The target is a DUF4194 domain-containing protein from Vibrionaceae, possibly a single domain of it, with the sequence: MSHNNHHHFLDVFSERSLTIYRLWMIIENLQYNTRGRKVLTLDKLCIFDAIISDNSITNSVCRFFNPNLDSVSNDNDDILVNSSQMLRTVMKTGNVRERVMELYMLEMIDIEIIKGEIYVSVINKIDIKIENDLVNDWETNLQKSKSLVAKSFNQLIGSLTGALYE

Its binding site is a largely helical surface adjoining a stretch of strands, and the starting design is a 67-residue minibinder: MSLIEEVLEKAREIFEEYKKNSGSDSQSEVEFWKAIRKVKELLRSSAFGPRSPSYREVSLKVIEEFR

Here is the predicted structure of the unmutated complex.
């Protein structure tokens, strides 16, 4: 008797399930550097969740670290419109904590505590594919920004603050 | 006396110990995740199995307790 309960998980929490899937995407893609070392802390996960959830936030953060990136639009007006919302999004770490706890209890991710830092990684490589325009946008934003995982937490926070005001 | 109720009671004991070790209402992020890890180990050692309705029911109640 087949048990494909991961579809039930998504169906029961459909809106919430998409945001949980976004966290899964970030963890799966950013959990290790090229040397195979764990690099994705819970704090960085919160920042990347805020970044990739919004196309203009992604573009402004990427431009902050590479101001000559012509393929990223120079839509500074979009940045200004989102300034207070961007700060509120970054400050909602409690929502990410709860969703990470759900992923952990359902055995989709693991946590590891190393020198006082909480790292997250994927346990099972379940091939969950969601065909959705928002998910496609998030995937694009993640590919644009994934190299920024090497930046420190403070540099990433600074890029959000700088993009909002400058 | 049910197995679910026994597991939930043990999970609550872990939560109470965490609250005492974390001082007032402020909570260390590291101590929070150590407590969650203990609860998950408790659930994994249960007779339920991770796909069972009982494991899912207990997991959801644990998630509500720690919110």
């Amino acid at each position: 008797m087949s048990h494909n309960n991961h579809h039930h998980f998504l169906d029961v929490f459909s809106e919430r399930s998409l945001t949980i899937y976004r966290l899964w995407m970030i963890i799966e893609n950013l959990q290790y550097n090229t040397r195979g070392r764990k690099v994705l802390t819970l704090d960085k996960l919160c920042i990347f969740d805020a970044i990739i959830s919004d196309n203009s936030i992604t573009n402004s953060v990427c431009r902050f670290f590479n101001p000559n990136l012509d393929s990223v639009s120079n839509d500074n007006d979009d940045i200004l419109v989102n300034s207070s919302q961007m700060l509120r999004t970054v400050m909602k770490t409690g929502n990410v904590r709860e969703r990470v706890m759900e992923l952990y209890m359902l055995e989709m991710i693991d946590i590891e505590i190393i020198k006082g830092e909480i790292y997250v990684s994927v346990i099972n490589k379940i091939d969950i594919k969601i065909e959705n325009d928002l998910v496609n946008d998030w995937e694009t934003n993640l590919q644009k920004s994934k190299s920024l995982v090497a930046k420190s937490f403070n540099q990433l926070i600074g890029s959000l603050t700088g993009a909002l005001y400058e | 006396m049910s197995l679910i109720e026994e597991v939930l009671e043990k999970a609550r004991e872990i939560f109470e110990e965490y609250k005492k070790n974390s001082g007032s209402d402020s909570q260390s992020e590291v101590e929070f995740w150590k407590a969650i890890r203990k609860v998950k180990e408790l659930l994994r050692s249960s007779a339920f199995g991770p796909r069972s309705p009982s494991y899912r029911e207990v997991s959801l109640k644990v998630i509500e307790e720690f919110r």

The binder's second and third helices cover target Met101, Tyr104 and Met105, which are flanked by the charged Arg97, Glu98, Glu102 and Glu107. Residues numbered above 67 belong to the target, and lower numbers to the binder unless stated otherwise. All structures and changes in binding come from a model's assessment of each variant's predicted interface, not from measurement.

The first step combines Q27Y, at a loop position without steady target contact, and K34V, where the lysine on helix 2 grazes Ile113. The predicted effect is neutral, and the starting design remains the parent sequence. Tyr27 finds no lasting partner and Val34 also only grazes Ile113, which probably explains the indifference.

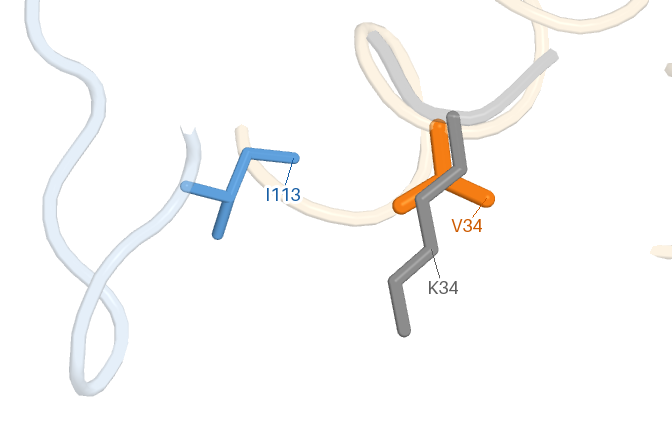
K34V is shown beside target Ile113, with the old side chain in gray, the new one in orange and the target in blue. Dashes in these pictures mark polar contacts in a single prediction; the description keeps to bonds found in a majority of the models.

Y55A and S59G shorten two residues on helix 3. Tyr55 hydrogen-bonds to Glu107 and the Met105 backbone, while Ser59 brushes Met105. The pair is disfavored by the calculation. Ala55 scarcely reaches Glu107, Gly59 loses contact and the binder shifts. Losing the tyrosine's hydrogen bonds is a plausible cause, although glycine may also loosen the helix.

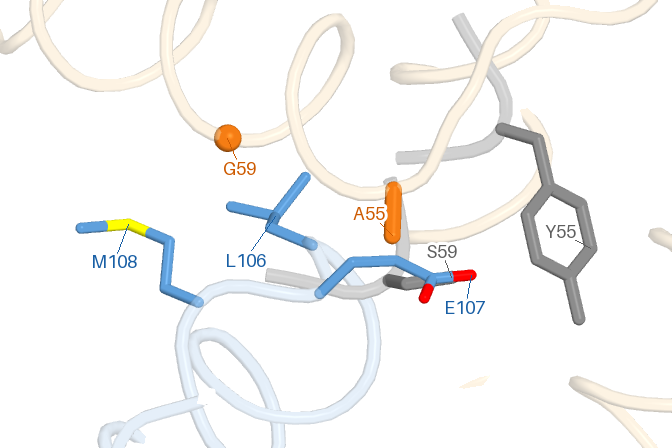
Y55A and S59G appear with target Leu106, Glu107 and Met108, the old binder overlaid on the new pose.

V30A trims a residue lying against Ile113 and Gly116, and I63V trims one against Met101, Glu102 and Met105. Together they are computed to be favorable and enter the parent sequence. Ala30 touches only lightly, Val63 keeps its partners, Lys34 now rests on Ile113, and Lys40 gains a salt bridge to Glu107. Less bulk may let the helices settle better, though neither replacement can be credited alone.

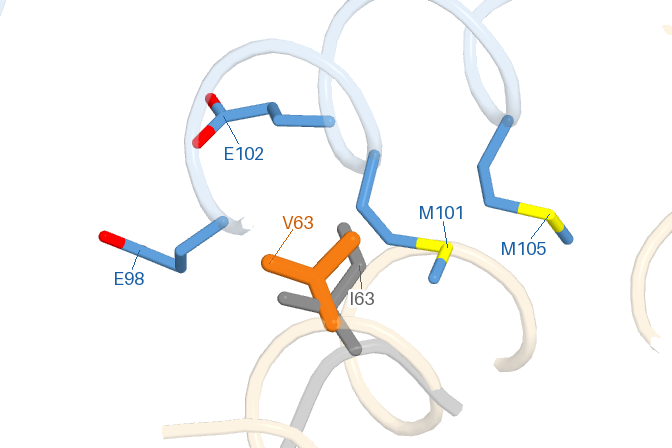
I63V is shown with target Glu98, Met101, Glu102 and Met105.

The next step joins Q27N, R44K and R67H. Gln27 has no steady partner, Arg44 pairs with Glu107, and the terminal Arg67 pairs with Glu98 and Glu102 but lies near target Arg16. The predicted effect is positive, and all three are carried forward. Asn27 stays free, Lys44 keeps the salt bridge while packing against Glu107, and His67 rests on Glu98. Relief of repulsion from target Arg16 may contribute, despite the lost terminal salt bridges.

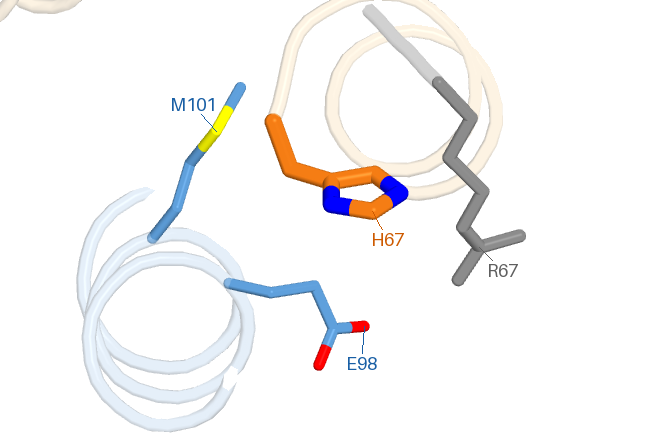
R67H appears with target Glu98 and Met101, the old binder overlaid on the new pose.

Y55R and H67N replace the tyrosine bonded to the Met105 backbone and the histidine on Glu98. The calculation strongly disfavors them, and the binder can no longer be placed reliably. Both unfavorable steps so far remove Tyr55, suggesting that its ring and hydroxyl matter, though neither isolates it.

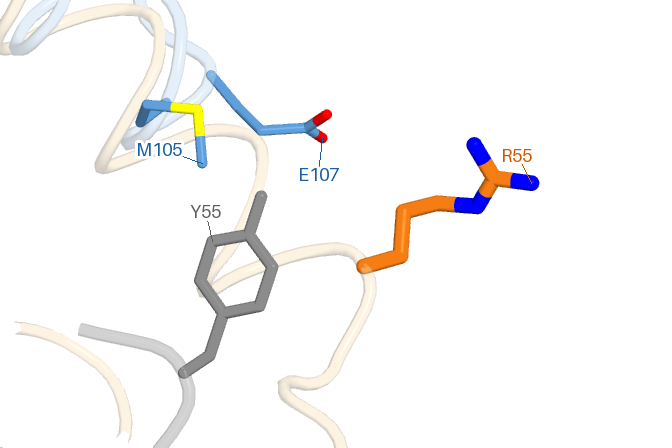
Y55R is overlaid on the earlier pose beside target Met105 and Glu107.

K34R, V62I and H67A alter residues that contact Ile113, Met105 and Glu98, respectively. Computed binding is essentially unchanged, so the parent sequence stands. Arg34 and Ala67 keep their partners, while Ile62 skims Met101 and Met105. The histidine ring thus appears dispensable, which points further toward Tyr55 in the preceding step.

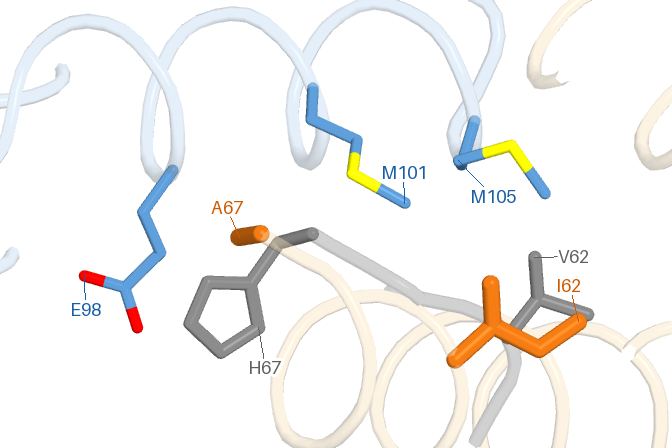
H67A and V62I are shown with target Glu98, Met101 and Met105.

R56E reverses the charge of a helix 3 residue lying against Leu106. Alone, it is computed to be highly unfavorable, leaving no dependable pose. A glutamate may be repelled by the site's acidic residues, and it offers a shorter hydrocarbon stem to the leucine.

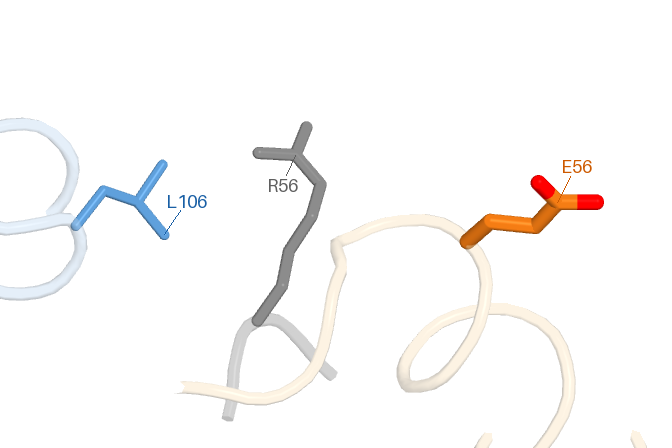
R56E is overlaid on the earlier pose beside target Leu106.

E6R, at a helix 1 position without steady target contact, accompanies K34R and V62I at the Ile113 and Met105 contacts. The calculation is indifferent, and none is retained. Arg6 remains off the interface, and the two conservative replacements keep their partners, apparently doing the same work as before.

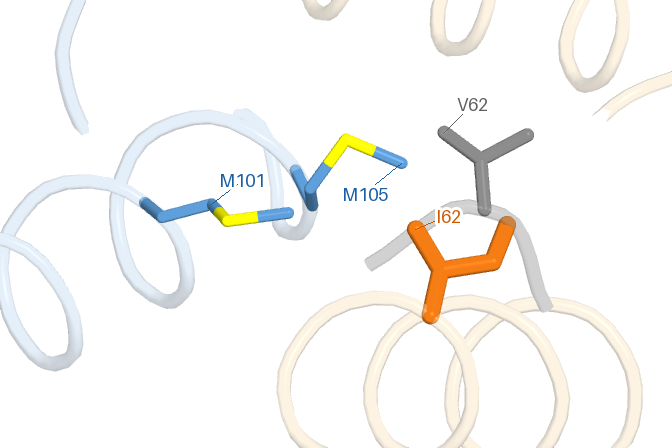
V62I is shown with target Met101 and Met105.

K34L and R56A remove the basic side chains resting on Ile113 and Leu106. The predicted effect is strongly negative. Leu34 still meets Ile113, but Ala56 hardly reaches Leu106, and the Trp33–Tyr104 contact and Lys40–Glu107 salt bridge disappear. Given the R56E result, losing arginine is the likelier cause, implying that merely avoiding an acid here is insufficient.

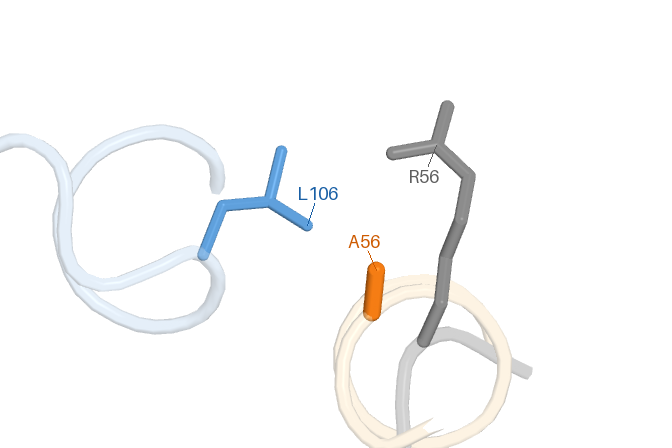
R56A is shown beside target Leu106.

K40G removes a helix 2 side chain that lies across Tyr104 and Met105 and pairs with Glu107. It is heavily disfavored by the calculation. Gly40 only brushes Tyr104, and Lys44 also loses its salt bridge. Lysine seems to suit this spot by offering both a nonpolar stem and a charged tip, while glycine may additionally destabilize the helix.

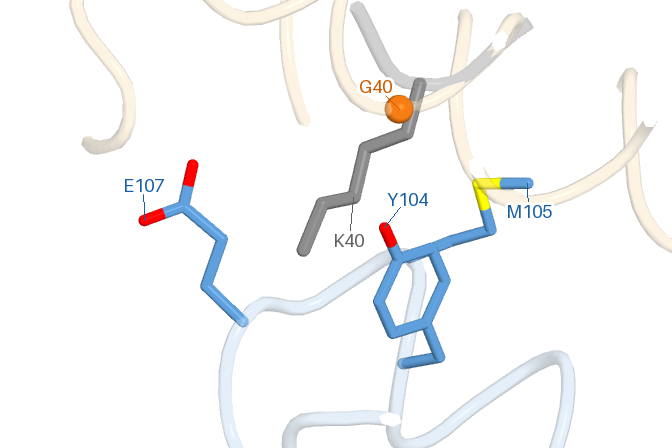
K40G is shown with target Tyr104, Met105 and Glu107.

F32I replaces a ring packed against Arg97 and Met101, while K34Y changes the Ile113 contact. The combination is computed to be very unfavorable. Tyr34 maintains its contact, whereas Ile32 only grazes Met101. The shorter, branched isoleucine may fit poorly, but a cost from the bulky tyrosine cannot be excluded.

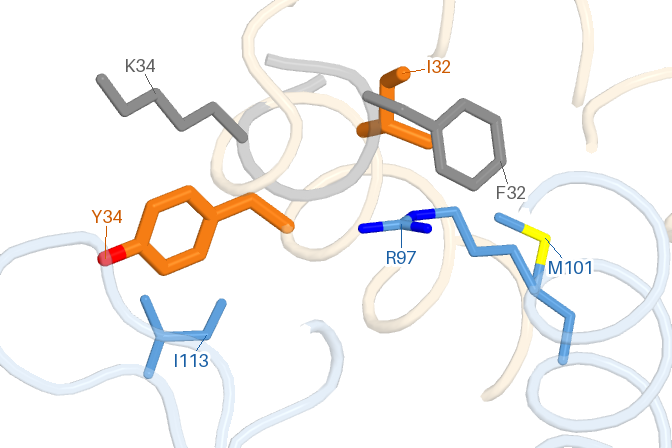
F32I and K34Y appear with target Arg97, Met101 and Ile113.

W33Y comes with K40D. Trp33 nestles among target Leu42, Val100, Met101, Tyr104, Ile111 and Ile118, while Lys40 spans Tyr104, Met105 and Glu107. The predicted effect is large and negative, and no trustworthy arrangement emerges. Tyrosine probably underfills the hydrophobic pocket, and aspartate would face a like charge, but these costs cannot be separated.

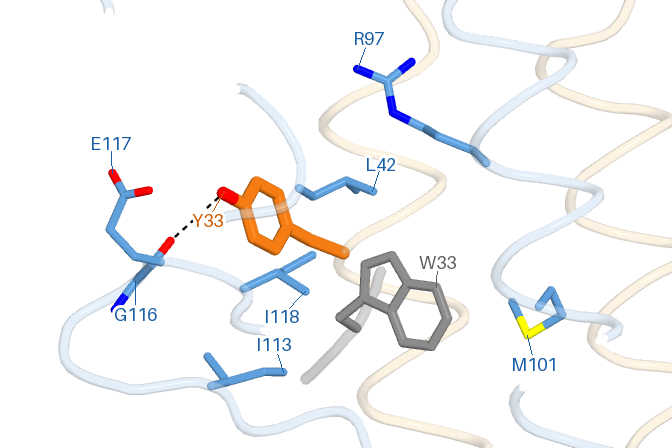
W33Y is shown with target residues including Leu42, Met101, Ile113 and Ile118.

W33L puts an aliphatic residue in the same pocket, and H67D changes the Glu98 contact. The calculation strongly disfavors this pair and leaves the binder's position uncertain. Leucine likely cannot reproduce the broad indole surface, and an aspartate near Glu98 may add repulsion.

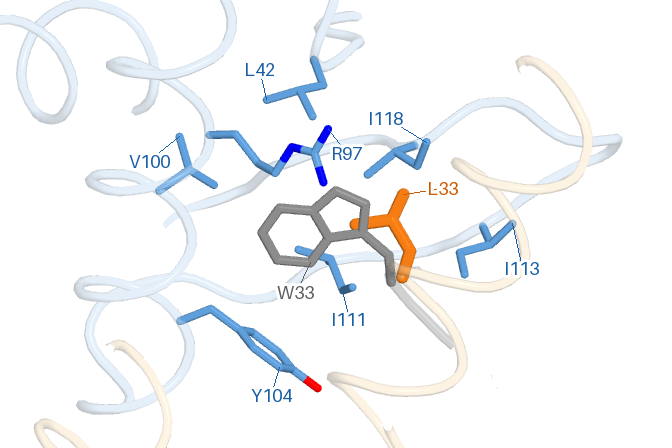
W33L is overlaid on the earlier pose among target residues including Leu42, Val100, Tyr104, Ile111 and Ile118.

L43M, R56A and L60V alter a faint contact with Met105 and firmer ones with Leu106 and Glu102, respectively. The step is computed to be highly unfavorable. Met43 now packs against Met105, but Ala56 and Val60 disengage as the binder shifts. The added packing apparently cannot offset the lost reach of helix 3.

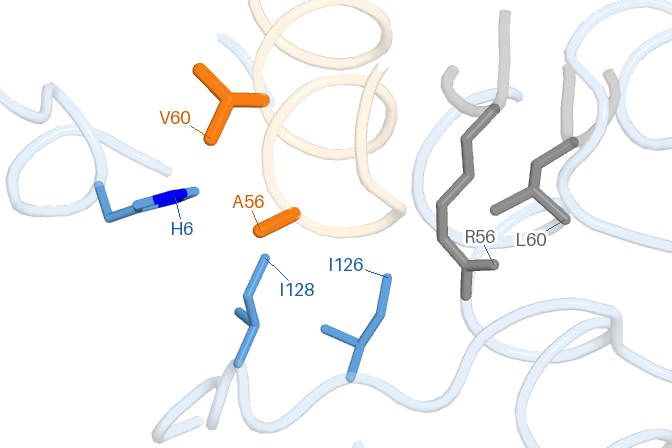
R56A and L60V appear with target His6, Ile126 and Ile128, the old binder overlaid on the new pose.

V62A shortens a helix 3 residue that rests on Met105. Its predicted effect is sharply negative. Ala62 has no steady contact, and the binder adopts a different pose. Since isoleucine is tolerated, the position seems to need at least valine's nonpolar bulk.

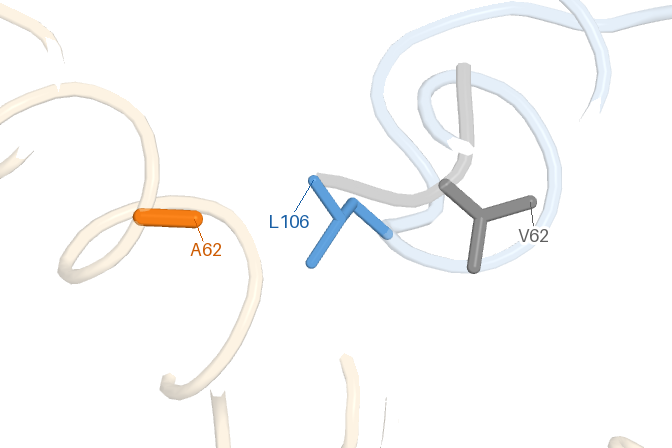
V62A appears with target Leu106, the old binder overlaid on the new pose.

A47G changes a residue with no lasting target contact, in the loop between helices 2 and 3. It is favored by the calculation and joins the parent sequence. Gly47 likewise stays off the target, while Lys40 gains a hydrogen bond to the Tyr104 backbone and Phe32 leaves Met101. These contacts do not clearly explain the gain, though a more permissive turn might.

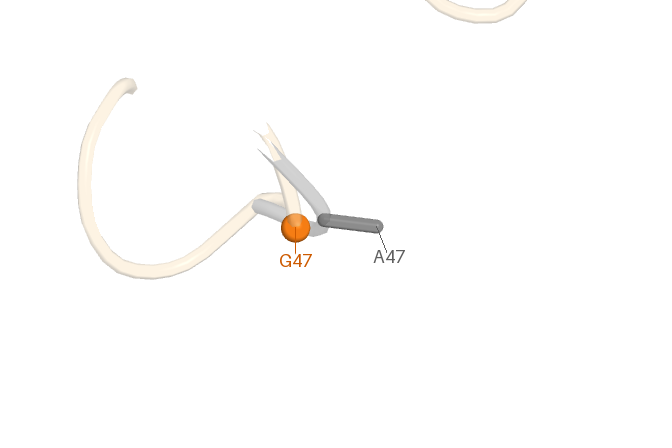
A47G is shown with the old binder overlaid on the new pose and no target residue near enough to draw.

F32H exchanges the ring that now lies against Arg97 alone. The predicted effect is negligible, and phenylalanine is kept. His32 makes no steady contact, while Ala30 picks up Gly116 and Arg37 picks up Ile111. Packing from position 32 therefore seems dispensable in this background, so the earlier penalty may reflect isoleucine's branching or the accompanying K34Y.

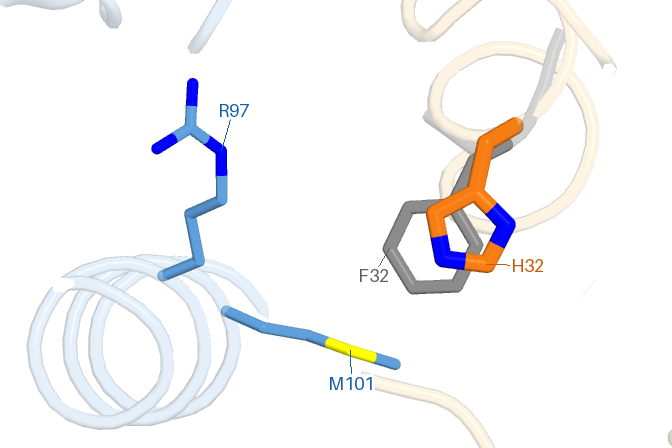
F32H is shown with target Arg97 and Met101.

The best design carries Q27N, V30A, R44K, A47G, I63V and R67H. It has a confidently predicted interface and is computed to be far more favorable than the start: MSLIEEVLEKAREIFEEYKKNSGSDSNSEAEFWKAIRKVKELLKSSGFGPRSPSYREVSLKVVEEFH

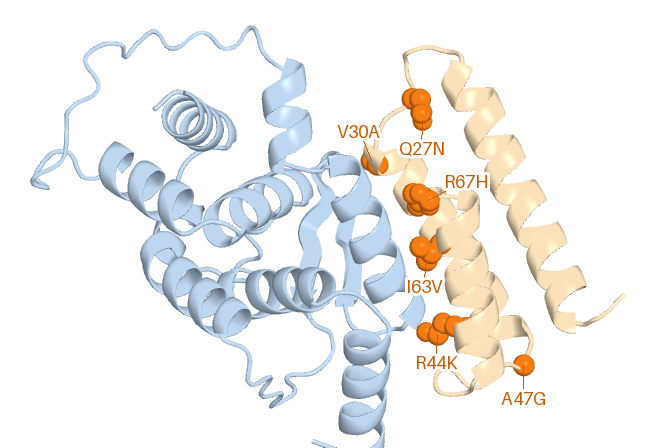
The final complex shows the target in pale blue and the binder in pale orange, with side chains that differ from the start as orange spheres.

Against this target, the predictions favor a hydrophobic center bordered by basic residues. On helix 2, that means tryptophan at position 33 for the pocket, nonpolar Ile36 beside it, and lysines at 40 and 44 reaching Glu107. On helix 3, they favor Tyr55 bonding to the Met105 backbone, valine or isoleucine at 62, and Arg56, which in the final model lies on Leu106 and pairs with target Glu15. Single replacements support Lys40, Arg56 and Val62, whereas the case for Trp33 and Tyr55 rests on combined steps, and that for Ile36 on contacts alone. Smaller residues at 30 and 63 are favored jointly, as is glycine in the loop at 47, while positions 27, 34 and 67 accept some variety. The calculations argue against shrinking the side chains at 33, 40, 55, 56 and 62, and against presenting acidic residues to this glutamate-rich site.